The target is a SET domain-containing protein from Hyphomicrobiales.

Target sequence: MLLVDTYLDKSSIQGIGVFARNRIPKGTLIWKLDPRFDRRIPVDTYESQTGPVKSYLDRYSYPDRHDPSYIVFEADDARYMNHDDDPNCDVSSPDETYALRDIAPGEELTCNYNHFFENGFDFLGDRHP

Starting minibinder sequence: PNEEDLTPEQKAERAALWAEIDALMKELRALKRAAGKDMTRDVHQEANQISVKIMKAALKLQQ

Backbone model:
Amino acid sequence: MLLVDTYLDKSSIQGIGVFARNRIPKGTLIWKLDPRFDRRIPVDTYESQTGPVKSYLDRYSYPDRHDPSYIVFEADDARYMNHDDDPNCDVSSPDETYALRDIAPGEELTCNYNHFFENGFDFLGDRHP
Amino acid sequence: PNEEDLTPEQKAERAALWAEIDALMKELRALKRAAGKDMTRDVHQEANQISVKIMKAALKLQQ
């Protein structure tokens, strides 16, 4: 769940983006996973979906970093956060997102989607070939 | 279950699952490289489809 005031608008990056309503100081906690509202969807439930439902989950969900049984589907506008190679939000933690720098009012909130690639699978642990 | 308790067949299955995960991780890296700075929702959608295959292989390793 987003813990700062935001709004949705057309993004210069892609489609819909998430924008700061007010100034966000560096180090502010912007987002926290809230199990009361954010969904952990069983991967078998996700796989059983077809058509627009599956396409939507493919675009707006991500693997649970610690449990391969679930995908995470964020309940609020946080799911619309776009990628930037030089982001202003730190998503290196699975459960908390912090401001990397001061964020101006009207600035788009962005993160690095590469955390869903190599760093998104803590459930693999240490490997032995 | 401990590695000491695995049969040769179980060890071979686990090695095959890790080889599958390695190939899928290479596929993810290739997708990232091809996207470059254009990391769109379409790229994320493809990445999630690959990631689900990794998740399924990981679930089998936990059994």

Every complex described here is a computed model, and every binding outcome is a prediction rather than a measurement.

## Variant 1: positions 29, 51 and 54

The starting binder, the first template, receives Arg29Tyr, Ser51Val and Ile54Phe. On the target, Arg29 touches Glu118, Ser51 touches Phe121, and Ile54 lies against Phe121, Phe123 and Leu124. Computed binding goes down. Tyr29 moves to Pro129, Val51 adds Pro63 and Phe117, and Phe54 keeps the same partners. However, the binder's first helix loses contacts with Phe121 and Leu124, perhaps because the added bulk displaces it.

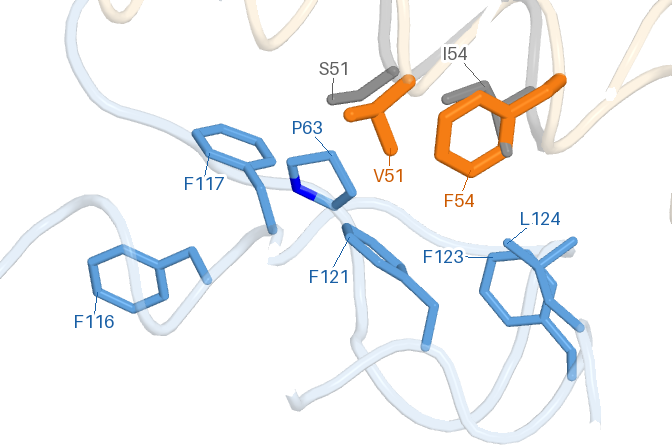
Ile54Phe and Ser51Val near target Pro63, Phe121 and Phe123, with old side chains in gray, new ones in orange and target residues in blue. Only one of the repeated predictions is pictured each time, with dashes for its possible hydrogen bonds; the discussion ignores those that don't recur across predictions.

## Variant 2: positions 41, 48 and 56

The mutations are Arg41Tyr, Asn48Lys and Lys56Ile. Arg41 hydrogen-bonds to target Gln14, Tyr113 and the backbone of Arg59, Arg79, Tyr80 and Met81. Asn48 bonds to the backbone of Asp58 and Ser61, and Lys56 pairs with Glu47. Predicted affinity decreases sharply. Of these polar links, only the bond from position 41 to Arg79 survives. All three new side chains touch target aromatic residues, which apparently does not compensate.

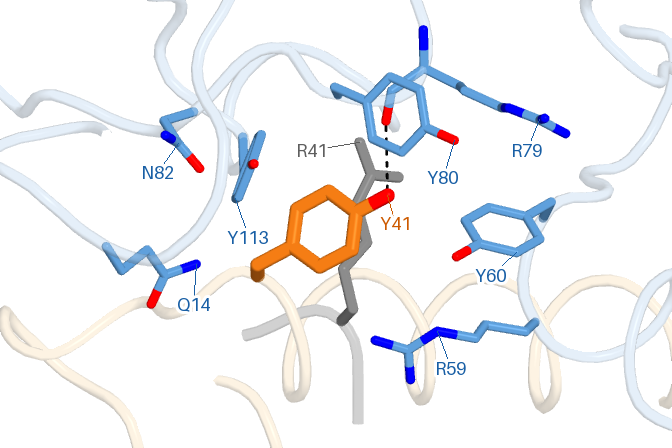
Arg41Tyr among target Gln14, Tyr60, Arg79 and Tyr80.

## Variant 3: positions 47, 55 and 59

Ala47Asp, Met55Ser and Leu59Lys replace three nonpolar residues. Ala47 touches target Phe117, Leu59 touches Pro68 and Ser69, and Met55 nestles among Val43, Pro63, Pro68, Tyr70, Ile71 and Phe123. The variant is expected to be a weaker binder. Lys59 gains a salt bridge to target Asp44, but Ser55 reaches only Pro68, and Asp47 puts a charge against Phe117. Vacating a hydrophobic pocket and charging a nonpolar contact could both contribute.

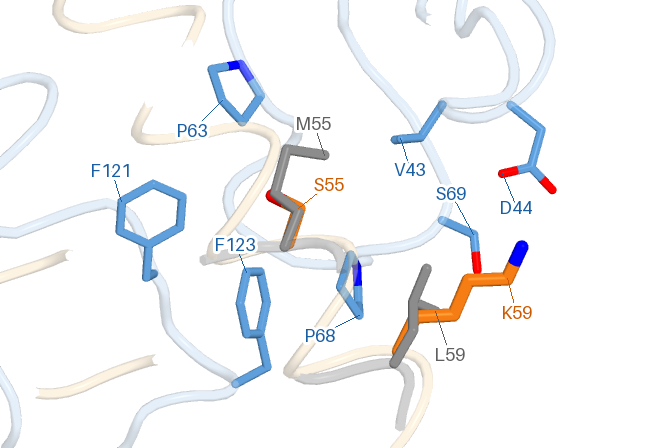
Met55Ser and Leu59Lys beside target Val43, Asp44, Pro63 and Pro68.

## Variant 4: position 25

Met25Phe changes a first-helix residue that touches target Glu118 and Phe121. Predicted affinity increases, and this variant becomes the template. Phe25 keeps Phe121 and exchanges Glu118 for Leu124, His128 and Pro129. A broad, rigid ring probably covers this largely nonpolar patch better than a flexible methionine does.

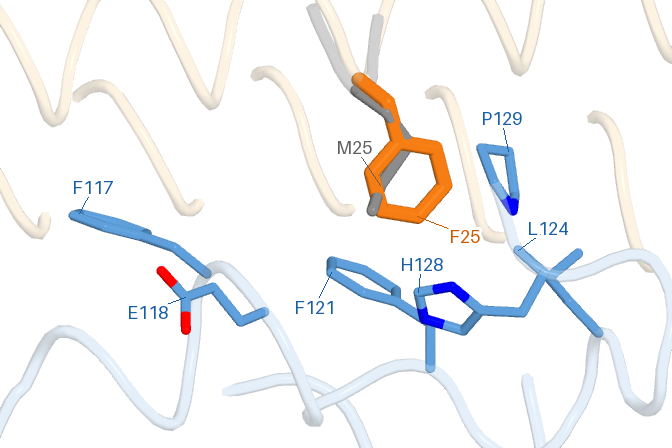
Met25Phe beside target Phe121, Leu124, His128 and Pro129.

## Variant 5: position 15

Ala15Glu alters a residue with no lasting contact to the target. The mutation is predicted to be neutral and is not retained. Glu15 forms a salt bridge with target Arg127, but such a pair at the edge of an interface may only repay the cost of shedding water.

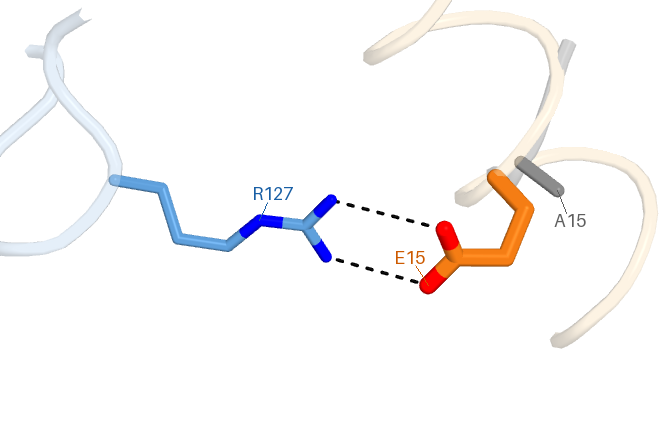
Ala15Glu next to target Arg127.

## Variant 6: position 41

Arg41Lys shortens the side chain that bonds to target Tyr113 and the backbone of Arg59 and Arg79 through Met81. Computed binding is essentially unchanged, so the template keeps arginine. Lys41 holds on to Gln14, Tyr113 and the Arg79 backbone while giving up the other backbone bonds. The full arginine network therefore seems dispensable.

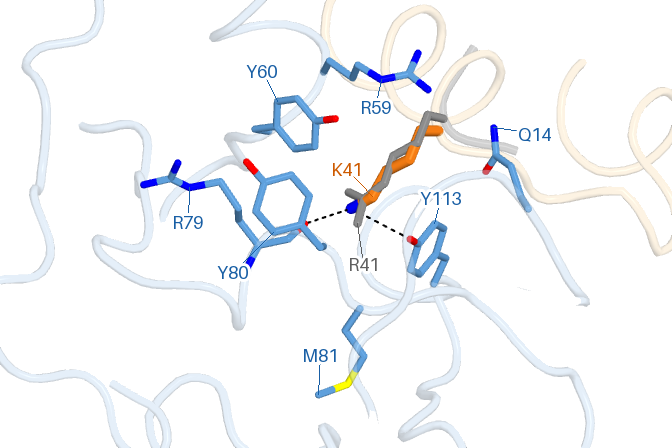
Arg41Lys among target Gln14, Arg79, Tyr80 and Tyr113.

## Variant 7: positions 15, 39 and 52

Ala15Glu is combined with Met39Ile and Val52Ile. Ala15 has no steady partner, the loop residue Met39 rests against target His83, Tyr113 and Phe117, and Val52 touches Tyr46 and Glu47. Computed binding goes up, and all three mutations enter the template. Glu15 again pairs with Arg127, Ile39 keeps the same neighbors, and Ile52 touches only Tyr46. Since Ala15Glu alone is predicted to be neutral, the gain probably involves one or both isoleucines, though their contacts do not show how.

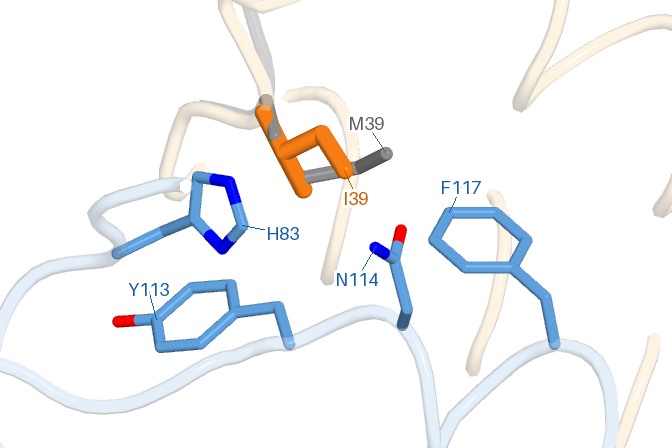
Met39Ile against target His83, Tyr113 and Phe117.

## Variant 8: positions 25, 28 and 32

Phe25Ile, Leu28Ile and Lys32Pro all fall in the first helix. Phe25 covers target Phe121, Leu124, His128 and Pro129, Leu28 touches Phe117 and Phe121, and Lys32 touches Phe117 and pairs with Glu118. The set is predicted to be strongly deleterious. Ile28 keeps its partners, but Ile25 only grazes Leu124 and Pro32 makes no lasting contact. Loss of the ring and proline's tendency to disrupt helices are both plausible causes.

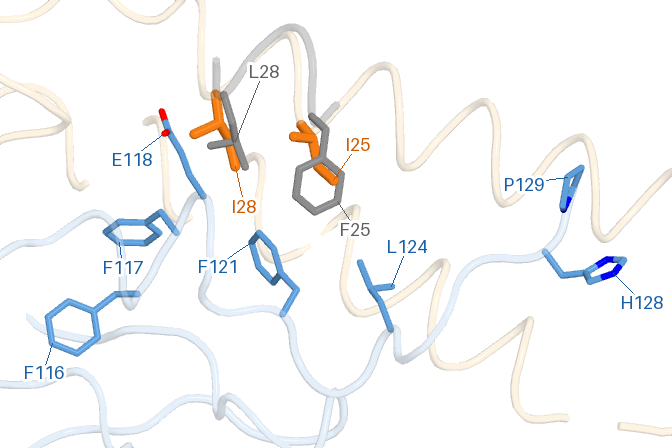
Phe25Ile and Leu28Ile facing target Phe117, Phe121 and Leu124.

## Variant 9: position 41

Arg41Gln removes the charge from a residue that, in the current template, bonds to target Gln14, Tyr113 and the backbone of Arg59, Arg79 and Met81. Predicted affinity holds steady, and the template is unchanged. Gln41 loses the bonds to those last three residues but still touches Gln14, Arg59 and Tyr60 and bonds to Tyr113. An uncharged hydrogen-bond donor appears sufficient here.

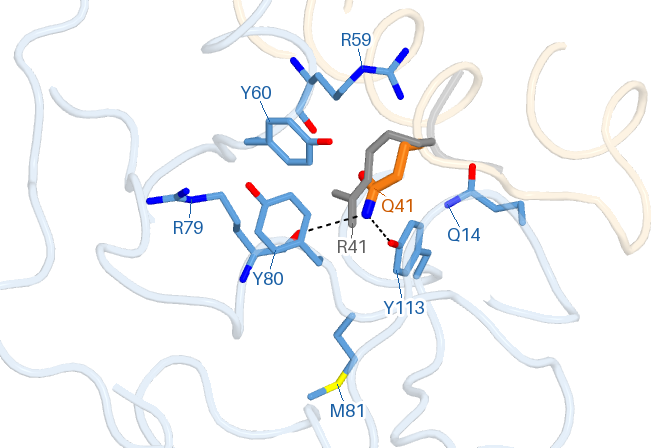
Arg41Gln among target Gln14, Arg59, Tyr60 and Tyr113.

## Variant 10: positions 28, 40 and 41

This variant carries Leu28Val, Thr40Ile and Arg41Ile. Leu28 lies against target Phe117 and Phe121, Thr40 touches Gln14, and Arg41 bonds to Gln14, Tyr113 and the nearby backbone. A much weaker binder is expected. Ile40 adds target His83, but Val28 no longer reaches Phe121 and Ile41 makes no hydrogen bonds. Binder residues 31, 32 and 39 also leave Phe117, so the loss may reflect both polar and hydrophobic contacts.

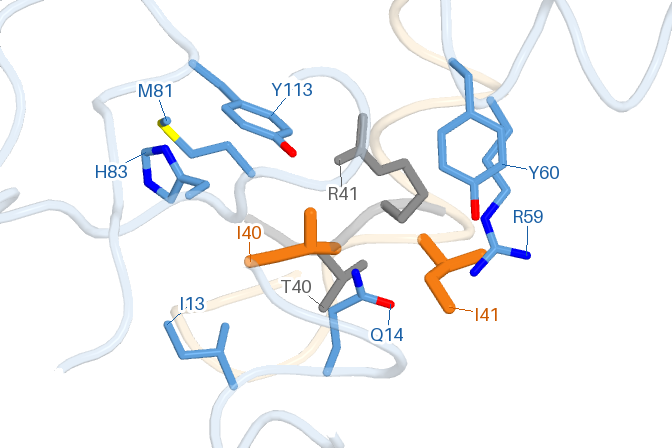
Arg41Ile and Thr40Ile near target Gln14, Arg59 and His83.

## Variant 11: position 44

His44Thr replaces a second-helix residue that bonds to the backbone of target Arg59 and Ser61 and touches Phe116. Computed binding stays about level, and histidine is kept. Thr44 gives up those bonds and sits against Tyr113 and Phe116. New nonpolar contacts, including binder Val43 with target Phe117, may offset the loss.

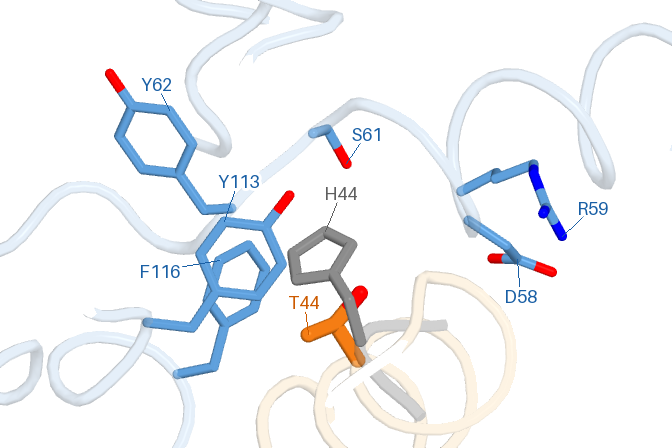
His44Thr near target Arg59, Ser61, Tyr113 and Phe116.

## Variant 12: positions 21, 41 and 62

Ile21Tyr, Arg41Leu and Gln62Met are made together. Ile21 touches target Leu124 and Pro129, Arg41 occupies the polar site by Gln14 and Tyr113, and Gln62 brushes Pro68 and Phe123. Predicted affinity decreases steeply. The modeled complex is too uncertain for contacts to be assigned. Leucine's inability to form side-chain hydrogen bonds at position 41 is one possible cause, but the other mutations cannot be excluded.

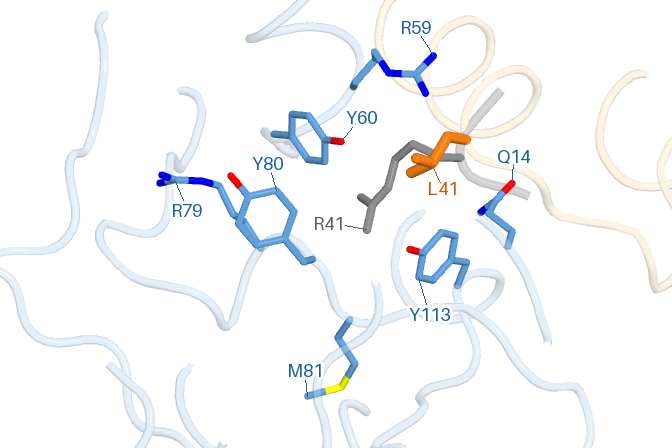
Arg41Leu with target Gln14, Arg59, Tyr60 and Tyr113.

## Variant 13: position 52

Ile52Arg introduces a charge where the template rests against target Tyr46. Computed binding goes down markedly. Arg52 bonds to Tyr46 and forms a salt bridge with Glu47, yet binder Arg41 and His44 both lose their bonds to the backbone of target Arg59. Accommodating the long, charged side chain may shift the helix, although other variants shed those bonds harmlessly, so the contacts are at best a partial explanation.

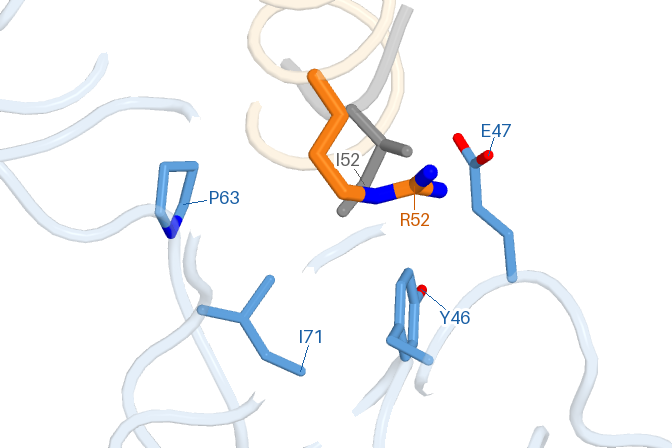
Ile52Arg beside target Tyr46 and Glu47.

## Variant 14: position 40

Thr40Ala trims the loop residue that touches target Gln14. The mutation is predicted to be deleterious. Ala40 still touches Gln14, so the contacts do not account for the result. Threonine often caps the start of a helix, and it may do so here for the binder's second helix.

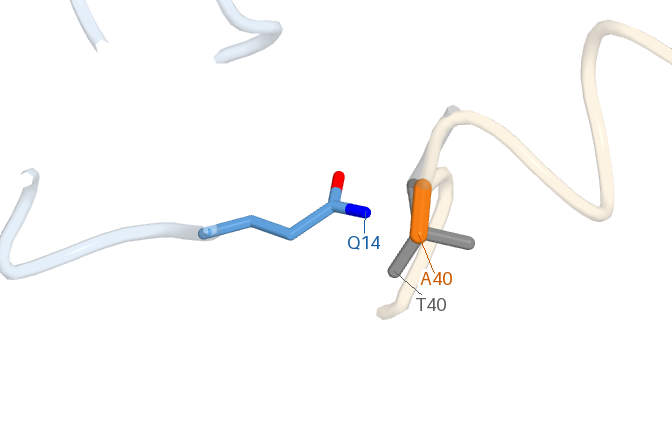
Thr40Ala next to target Gln14.

## Variant 15: position 41

Arg41Glu reverses the charge of the residue bonded to target Tyr113 and the backbone of Arg59, Arg79 and Met81. The variant is expected to be a far weaker binder, and no reliable binding arrangement emerges. Arginine, lysine and glutamine can all donate side-chain hydrogen bonds, whereas charged glutamate cannot and is probably repelled by the site's backbone carbonyl oxygens.

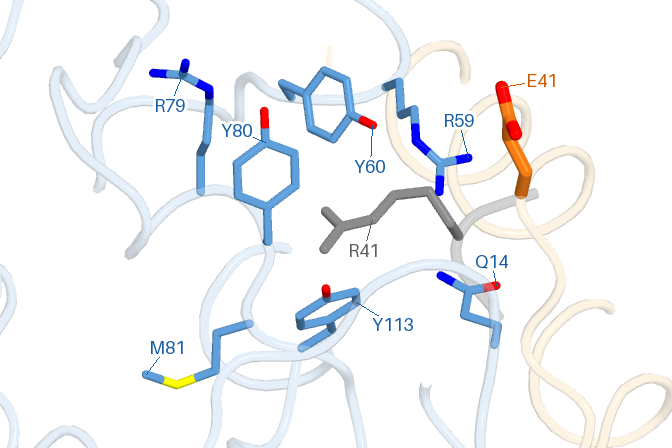
Arg41Glu with target Arg59, Arg79, Met81 and Tyr113.

## Variant 16: position 52

Ile52Ala removes most of the side chain that touches target Tyr46. Predicted affinity barely moves, and isoleucine stays in the template. Ala52 contacts Glu47 instead. The isoleucine thus seems to contribute little, which points tentatively to Met39Ile as the useful change in variant 7.

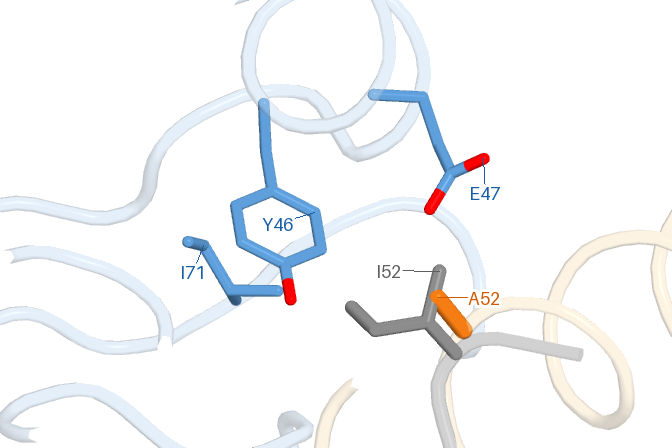
Ile52Ala beside target Tyr46, Glu47 and Ile71.

## Variant 17: positions 18, 25 and 41

Trp18Tyr and Phe25Lys accompany Arg41Lys. Trp18 lies against target Leu124 and Arg127, Phe25 covers the patch from Phe121 to Pro129, and Arg41 fills the site by Tyr113. Computed binding goes down. Tyr18 keeps only Arg127, Lys25 finds no stable partner, and Lys41 behaves as in variant 6. Because Arg41Lys is predicted to be neutral there, reduced hydrophobic coverage by the first helix is the likelier cause.

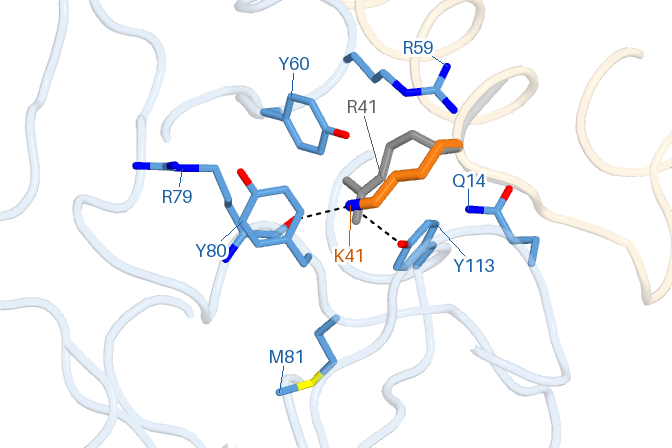
Arg41Lys among target Gln14, Tyr60, Arg79 and Tyr113.

## Variant 18: positions 39, 51 and 56

The mutations are Ile39His, Ser51Val and Lys56Tyr. Ile39 touches target His83, Tyr113 and Phe117, Ser51 touches Pro63 and Phe121, and Lys56 pairs with Glu47. Together they are predicted to be highly deleterious, and the binder cannot be placed with confidence. A polar ring at position 39, crowding at 51 and the removal of a salt bridge at 56 are all possible reasons.

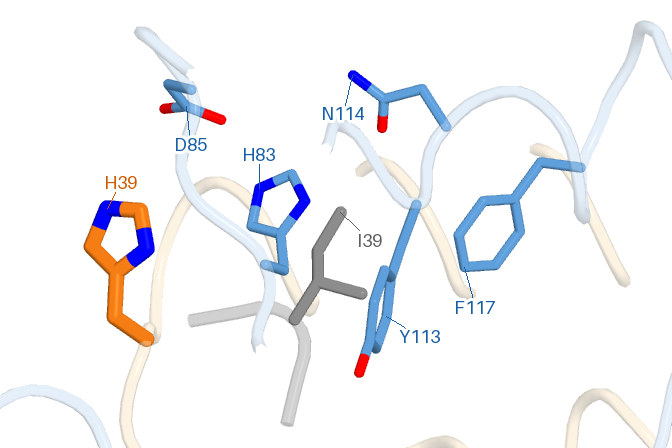
Ile39His near target His83, Tyr113 and Phe117, with the variant superimposed on the template's pose.

## Variant 19: positions 44, 48 and 52

His44Arg, Asn48Met and Ile52Tyr run along one face of the second helix. His44 bonds to the backbone of target Arg59 and Ser61, Asn48 bonds to Asp58 and Ser61, and Ile52 touches Tyr46. Predicted affinity increases, and all three mutations are kept. Arg44 preserves the backbone bonds and adds target Tyr60 and Tyr113. Met48 trades hydrogen bonds for contact with Tyr46, Asp58, Tyr62, Pro63 and Ile71, while Tyr52 lies against target Val43 and Tyr46 and bonds to Glu47. Fuller coverage of this surface probably helps, though no single mutation can be credited.

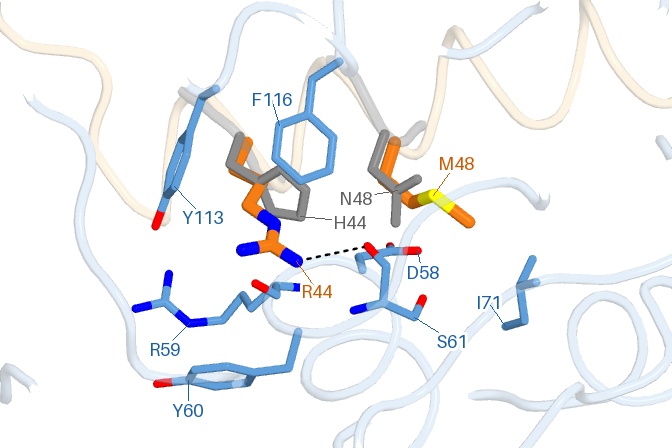
His44Arg and Asn48Met facing target Asp58, Arg59, Ser61, Ile71 and Tyr113.

## What the predictions favor

Variant 19 is the best design overall. It differs from the start by Ala15Glu, Met25Phe, Met39Ile, His44Arg, Asn48Met and Val52Tyr, has a confidently modeled interface, and is expected to bind much more strongly.

Final sequence: PNEEDLTPEQKAEREALWAEIDALFKELRALKRAAGKDITRDVRQEAMQISYKIMKAALKLQQ

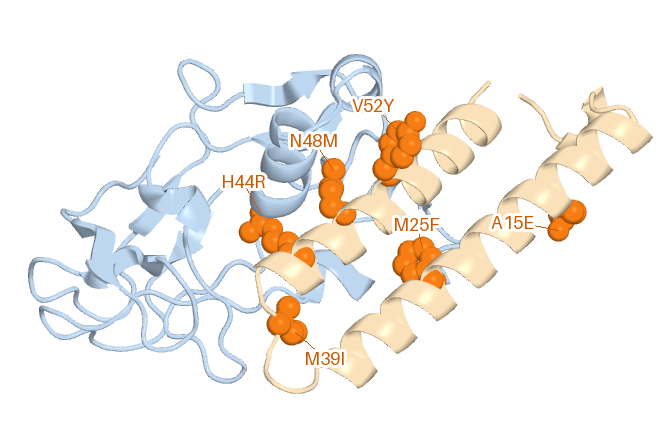
The final complex, with the target in pale blue, the binder in pale orange and side chains that differ from the start as orange spheres.

The predictions favor broad hydrophobic coverage of the target from Phe117 to Pro129. Phenylalanine at binder position 25 has the clearest support, alongside Trp18, Ile21, Leu28 and Ile54, with Ile39 against target Tyr113 and Phe117. On the second helix, Met48 and Met55 fill the nonpolar surface around target Pro63 and Ile71, and Tyr52 meets Tyr46 and Glu47. Support for these other residues comes from modeled contacts and combined mutations.

At the polar site around target Gln14, Arg59 and Tyr113, the predictions favor a flexible hydrogen-bond donor at binder position 41, whether arginine, lysine or glutamine, preceded by Thr40. Position 44 is more permissive, accepting histidine or threonine as well as the final arginine.

The single changes to avoid are glutamate at 41, arginine at 52 and alanine at 40. With less certainty, the predictions also disfavor hydrophobic or aromatic residues at 41, loss of the ring at 25, proline at 32, valine at 51 and a small polar residue at 55. A new salt bridge is not enough by itself, since neither Glu15 nor Arg52 alone raises computed binding.